Mutations in a minibinder against a Rhodococcus DUF3263 protein

Target, a DUF3263 domain-containing protein from an unclassified Rhodococcus: MNDQEQRMIEYASQWMSYGGGDDEILAEFGLTPEQFYRRLLHLVSTPRVGGPNAKARGQLGRFSSKKVAAYATLRTAPIRR

Starting minibinder: MIEIPEDERVRAELTLDSGETYTGMFYAASDEPNGYLLMAEDEGKITFFVIQRNPETGEMKAKEFYDDSDEMTEVTVKSIKRV

In silico complex, binder last:
Amino acid sequence: MNDQEQRMIEYASQWMSYGGGDDEILAEFGLTPEQFYRRLLHLVSTPRVGGPNAKARGQLGRFSSKKVAAYATLRTAPIRR
Amino acid sequence: MIEIPEDERVRAELTLDSGETYTGMFYAASDEPNGYLLMAEDEGKITFFVIQRNPETGEMKAKEFYDDSDEMTEVTVKSIKRV
């Protein structure tokens, strides 16, 4: 796991209980919040050396998926059934 | 496998090896080669499939994430088709 991926996980973990630090993501990582959370979802979907344990990955996964859904709704109409 | 332009979303049906199907918005993660997402909504519940395709074999595995649980489940994807 590279340094930026480590920072993304640490940042999300730090701010998750406060609803996320979304306003600062662009300055911290050069990513839009949606891009950040999509990458985070992929990062936590598999175990990685030096990465979060299974419990932490589950928590981050749930949080990231909710964020991706929220930001996707803001960009376009919701998914049709 | 559906070819999807970067940053576009299409409606697709995901079929698991179990035979279960899910319909939702499917899109490529722009920064993740062979990585895809499918967001399905059913009865107000949102389920995410974080899909990784093996570039050597074409096999697709997915992690299933829920908006109401910290649990994530690994499943095998049989097919994805545009609907």

All structures and binding effects here are inferred by computation, and none has been measured.

D70E is predicted to impair binding. In the starting design, loop residue D70 lies against target G58 and Q59 and forms a salt bridge with target R62. Glutamate keeps the charge, yet the complex can no longer be modelled with confidence, which suggests that side-chain length matters here. The starting design remains the current lead.

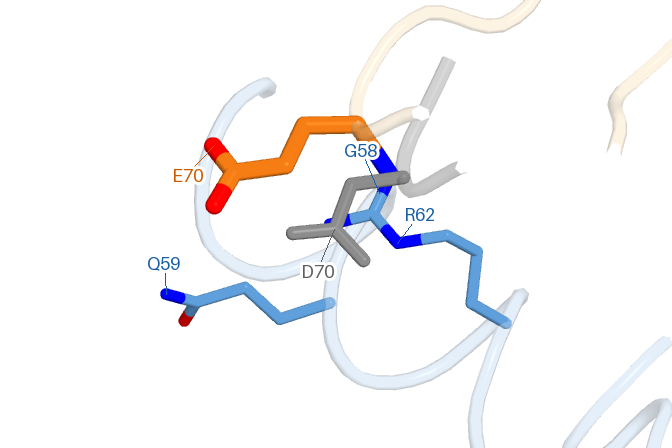
D70E beside target G58, Q59 and R62, with the old side chain gray, the new one orange and target residues blue. The close-ups each come from a single predicted structure, whose polar contacts are dashed; the text counts only contacts that most of the models share.

E32Y+F48M brings a large predicted gain and becomes the current lead. Loop residue E32 rested against target H42; tyrosine keeps that contact, reaches target L43 and hydrogen-bonds to target R48. On strand 4, M48 retains phenylalanine's contacts with target L41, S65 and V68 but gives up A69. Binder M72 also settles against target A54 and G58. The aromatic ring may cover more surface and the flexible methionine may fit more easily, but their contributions cannot be separated.

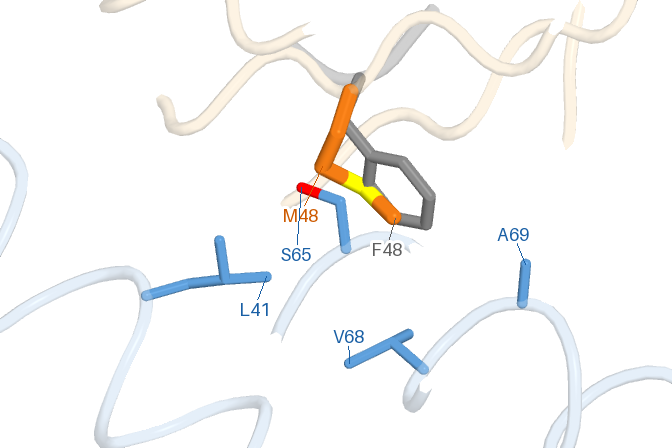
F48M with target L41, S65, V68 and A69.

With S30E, the design is predicted to bind more weakly. Neither residue at this loop position touches the target consistently. Elsewhere, the backbone of binder D67 gains a hydrogen bond to target K66, while binder M72 loses target G58. These indirect shifts offer no clear explanation.

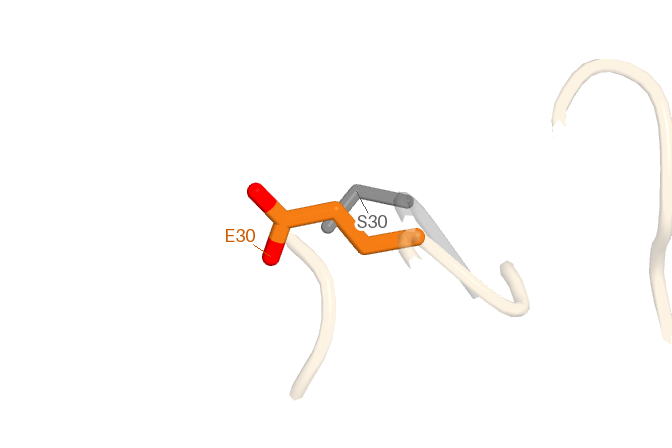
S30E, with no target residue near enough to draw.

R9N+D70N gives a large predicted loss. Loop residue R9 had hydrogen-bonded to the backbone of target A72 and lain against target R75, despite their like charges, while D70 paired with target R62. The binder now sits differently: N9 only grazes target G58 and R62, and N70 makes a backbone hydrogen bond with target R75. Either lost interaction may have helped set the orientation.

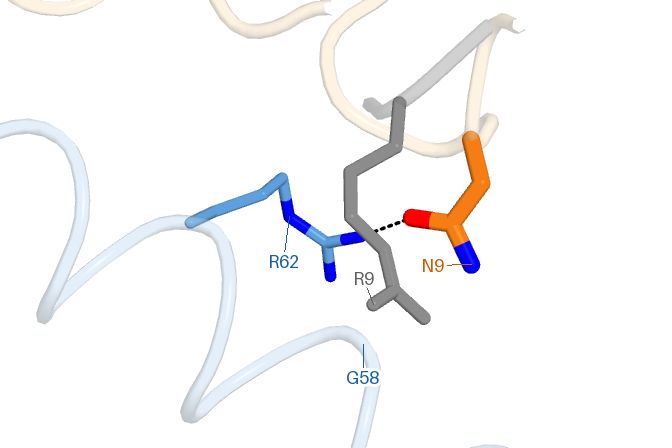
R9N near target G58 and R62, with the old binder superimposed on the new pose.

L37Y is predicted to impair binding severely. On strand 3, leucine fits against target R38, L41 and H42. Tyrosine keeps all of these and adds a hydrogen bond to H42, but binder Y32 loses its bond to target R48, and binder M72 leaves target A54 and G58. The site seems suited to leucine's shape, with the larger ring disturbing contacts farther away.

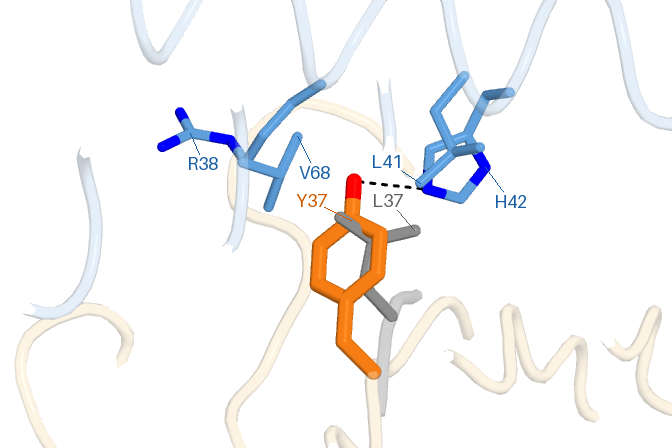
L37Y among target R38, L41, H42 and V68.

T73N is predicted to bind more tightly and joins the current lead. This strand 6 position has no lasting contact with the target as either threonine or asparagine, so the contacts leave the gain unexplained.

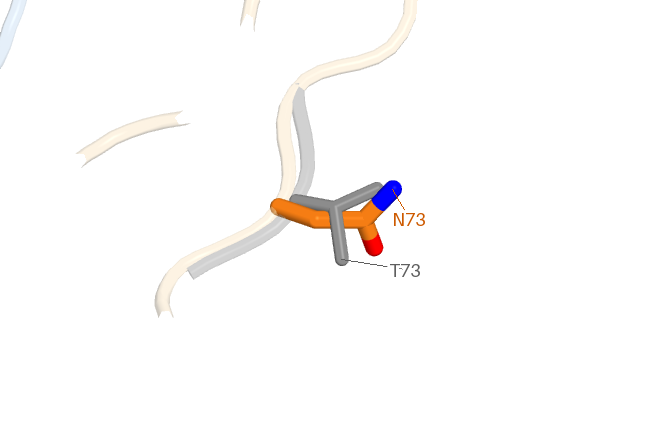
T73N, with no target residue within drawing range.

For I2Y+I51R, the result is a large predicted loss, with no reliable model of the complex. Loop residue I2 had no regular target contact, and I51 on strand 4 only brushed target H42. Replacing a hydrophobic strand residue with arginine could unsettle the binder's fold, though the tyrosine may also be responsible.

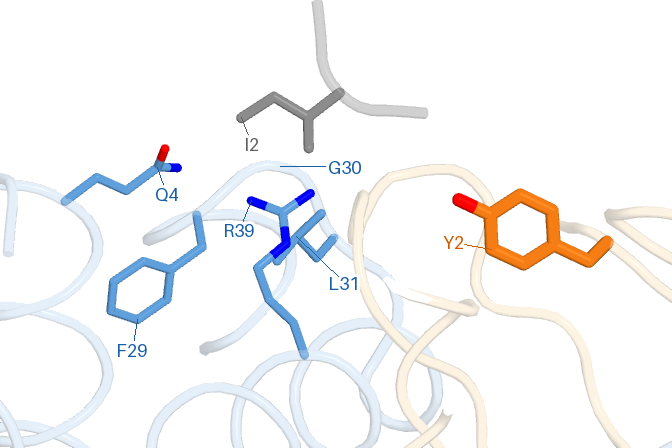
I2Y superimposed on the earlier design's pose, near target Q4, F29, G30, L31 and R39.

M48N is predicted to weaken binding. Methionine lay against target L41, S65 and V68. Asparagine keeps L41 and hydrogen-bonds to S65, including its backbone, but no longer reaches V68. Binder M39 picks up target V68 and A72, while binder L37 loses target H42. The new polar bonds apparently do not repay the loss of a longer, nonpolar side chain on this largely hydrophobic patch.

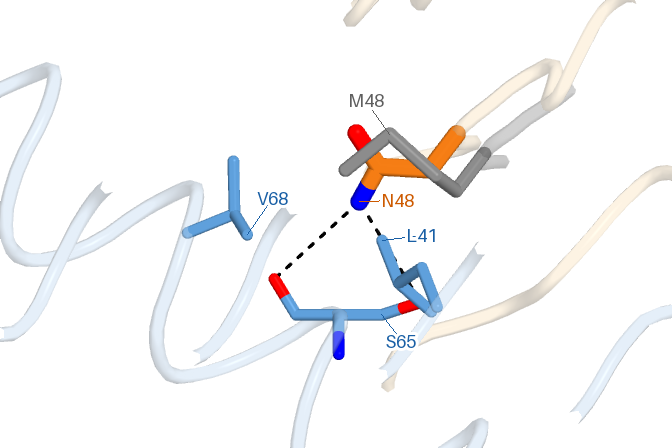
M48N with target L41, S65 and V68.

Y27F+L37V also yields a predicted loss. On strand 2, Y27 only skimmed the target in the current lead, whereas F27 rests on target R38 and A72. The shorter V37 keeps target H42 but lets go of R38 and L41. Binder R9 gains a salt bridge with target E34, and binder Y32 loses target L43. An underfilled site at position 37 is a plausible cause, although that mutation is not tested alone.

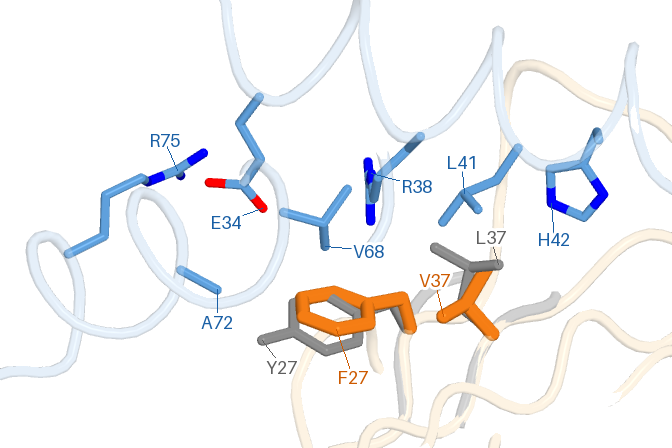
Y27F+L37V with target E34, R38, L41, H42, V68, A72 and R75.

L37N+F65P is predicted to impair binding greatly, and its placement on the target is uncertain. Beyond removing leucine's contacts with target R38, L41 and H42, it takes away the strand 5 ring that covered target L41, V44, S45 and G61. Asparagine is polar, and proline lacks the backbone NH used in strand pairing, so both packing and fold may suffer.

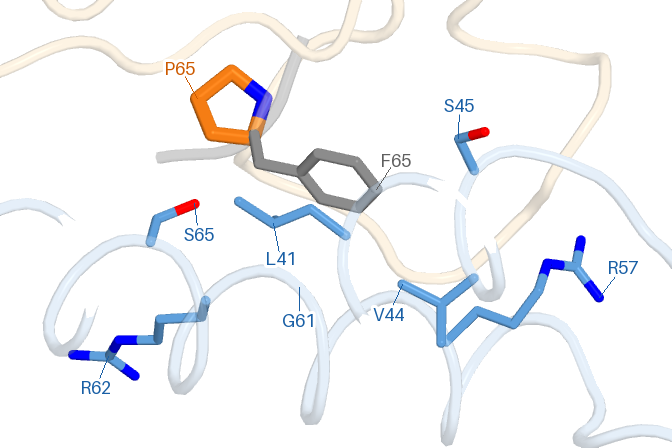
F65P superimposed on the earlier design's pose, with target L41, V44, S45, R57, G61, R62 and S65.

The D67E design is predicted to bind more weakly. This loop position keeps its backbone hydrogen bond with target R62 but loses contact with target K66, and binder F65 slips off target V44. The charge is unchanged, so the shorter aspartate probably fits the loop better.

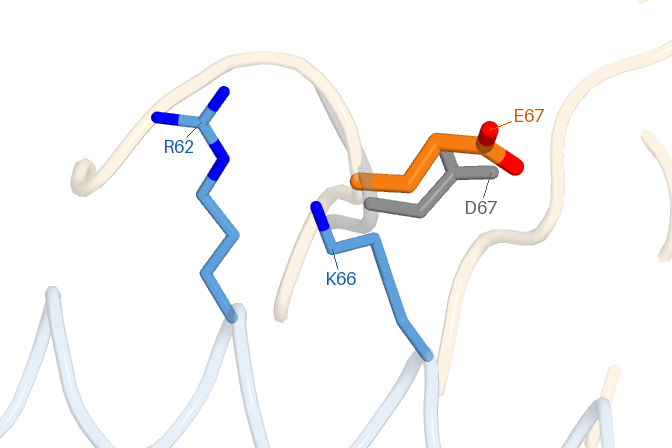
D67E beside target R62 and K66.

A large predicted loss follows E3T+F65K, again without a dependable pose. Loop residue E3 had no consistent target contact, whereas F65 covered the patch around target L41 and V44. Lysine would bring a positive charge to that nonpolar surface, near target R57 and R62. Both designs that replace F65 fare poorly, which points to a need for the ring, though each carries a second mutation.

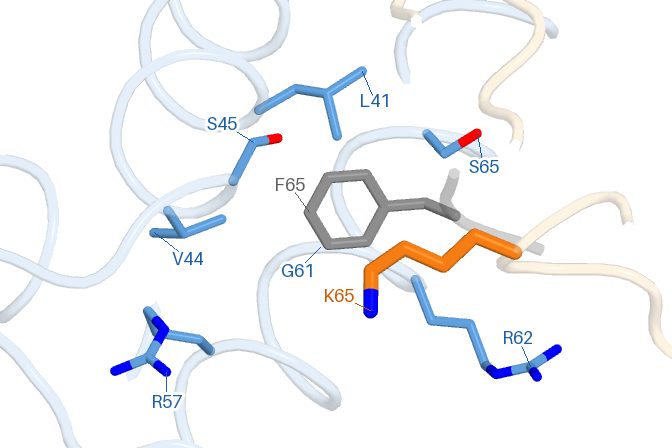
F65K with target L41, V44, S45, R57, G61, R62 and S65.

Y66R+M72W is predicted to bind much more weakly. On strand 5, Y66 just touched target R62, and R66 makes no steady contact. Loop residue M72 lay on target A54, R57 and G58; tryptophan instead spreads over target L41, V44, S45, R57 and G61 and hydrogen-bonds to the R57 backbone. Binder F65 shifts off target L41, and binder K63 loses its hydrogen bond to the target S45 backbone. Tryptophan appears to compete for the surface F65 already fills, although the added positive charge may contribute.

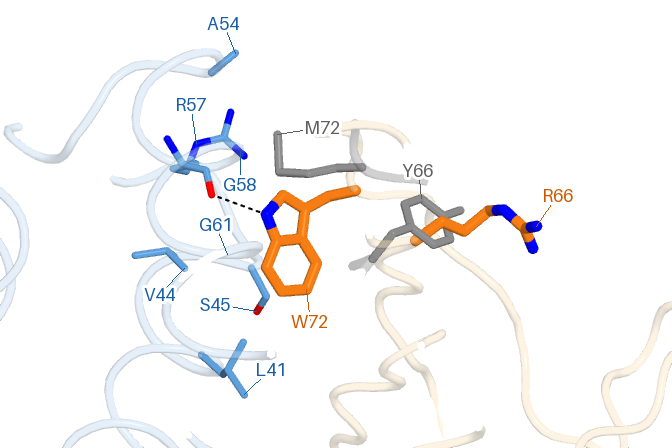
Y66R+M72W with target L41, V44, S45, A54, R57, G58 and G61.

R9Q alone causes a large predicted loss. The hydrogen bond to the target A72 backbone disappears and the binder takes a different pose, with Q9 only glancing off target G58, G61 and R62. Changing this position is therefore enough to upset the modelled orientation, perhaps because arginine's reach is needed.

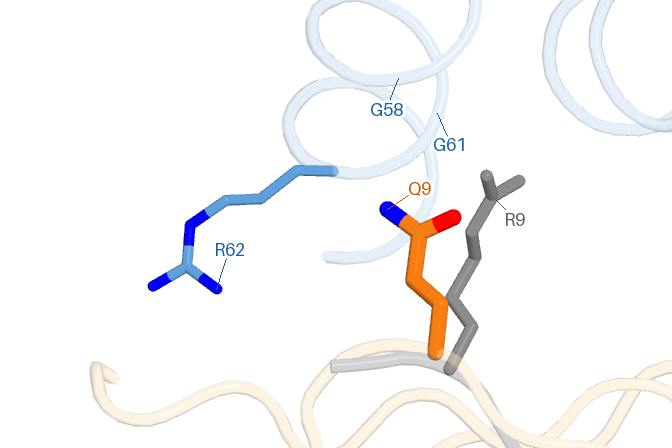
R9Q near target G58, G61 and R62, with the old binder superimposed on the new pose.

E3R+R9A is likewise predicted to impair binding sharply. Binder position 3 makes no sustained contact before or after, and A9 offers nothing in place of arginine's hydrogen bond. The pose changes again, as it has with every replacement of R9.

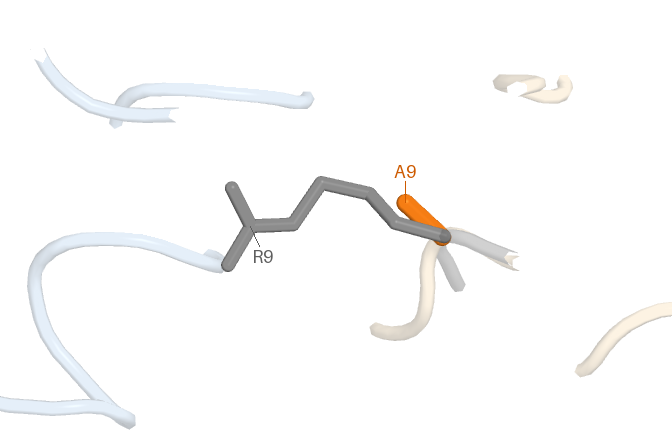
R9A with the old binder superimposed on the new pose and no target residue near enough to draw.

A29S+G35S is predicted to improve binding and becomes the current lead. Loop residue A29 and strand 3 residue G35 both lightly touched target H42. S29 now packs against it, while S35 stays marginal. Binder Y32 gains target R39 but loses its hydrogen bond to target R48, and binder M39 gains target V68. A snugger fit around H42 may explain the gain, but neither serine can be credited alone.

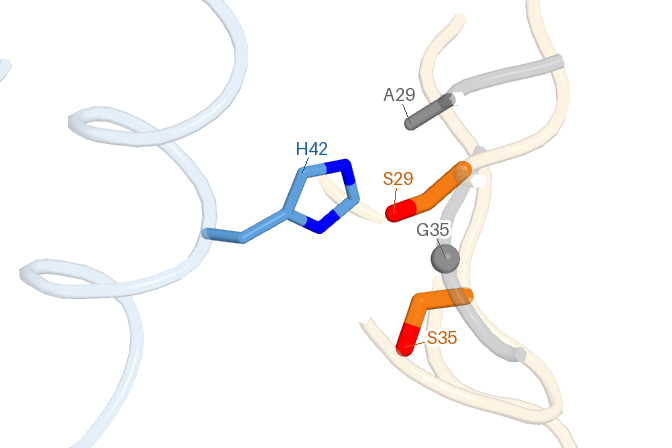
A29S+G35S beside target H42.

The best design overall carries A29S+E32Y+G35S+F48M+T73N. It has a confidently modelled interface and is predicted to bind much more tightly than the starting design.

Final minibinder: MIEIPEDERVRAELTLDSGETYTGMFYASSDYPNSYLLMAEDEGKITMFVIQRNPETGEMKAKEFYDDSDEMNEVTVKSIKRV

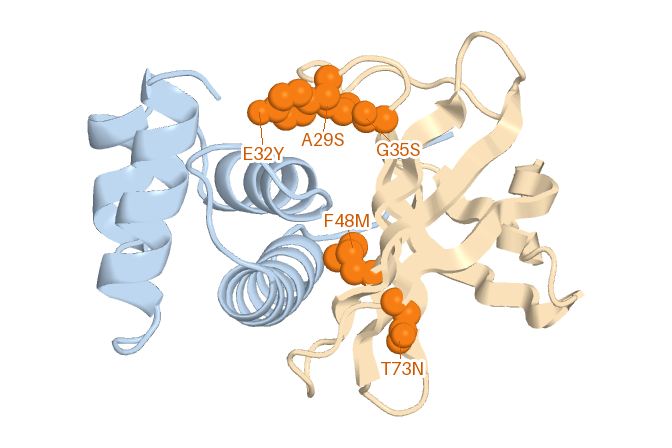
The final complex, with the target pale blue, the binder pale orange and side chains that differ from the start as orange spheres.

The predictions favor a binder that lays nonpolar strand residues across the helical surface around target L41, H42, V44, S45 and V68. That means leucine at binder position 37, methionine rather than asparagine at 48 and phenylalanine at 65, supported by M39 and V50. Around target H42, the favored combination has serines at binder positions 29 and 35 and tyrosine at 32, whose ring also meets target R39 and L43 and whose final hydrogen bond is to target E5.

At the edges, they favor binder aspartates facing basic target residues: D31 at R39, D70 at R62 and D67 beside K66. Binder R9 should stay despite the nearby target R75, as should M72 against target A54, R57 and G58; N73 is favored for reasons the contacts do not show. They argue against lengthening D67 or D70, replacing R9, putting polar residues on the hydrophobic patch, or adding bulky rings at binder positions 37 and 72, even when these make new hydrogen bonds.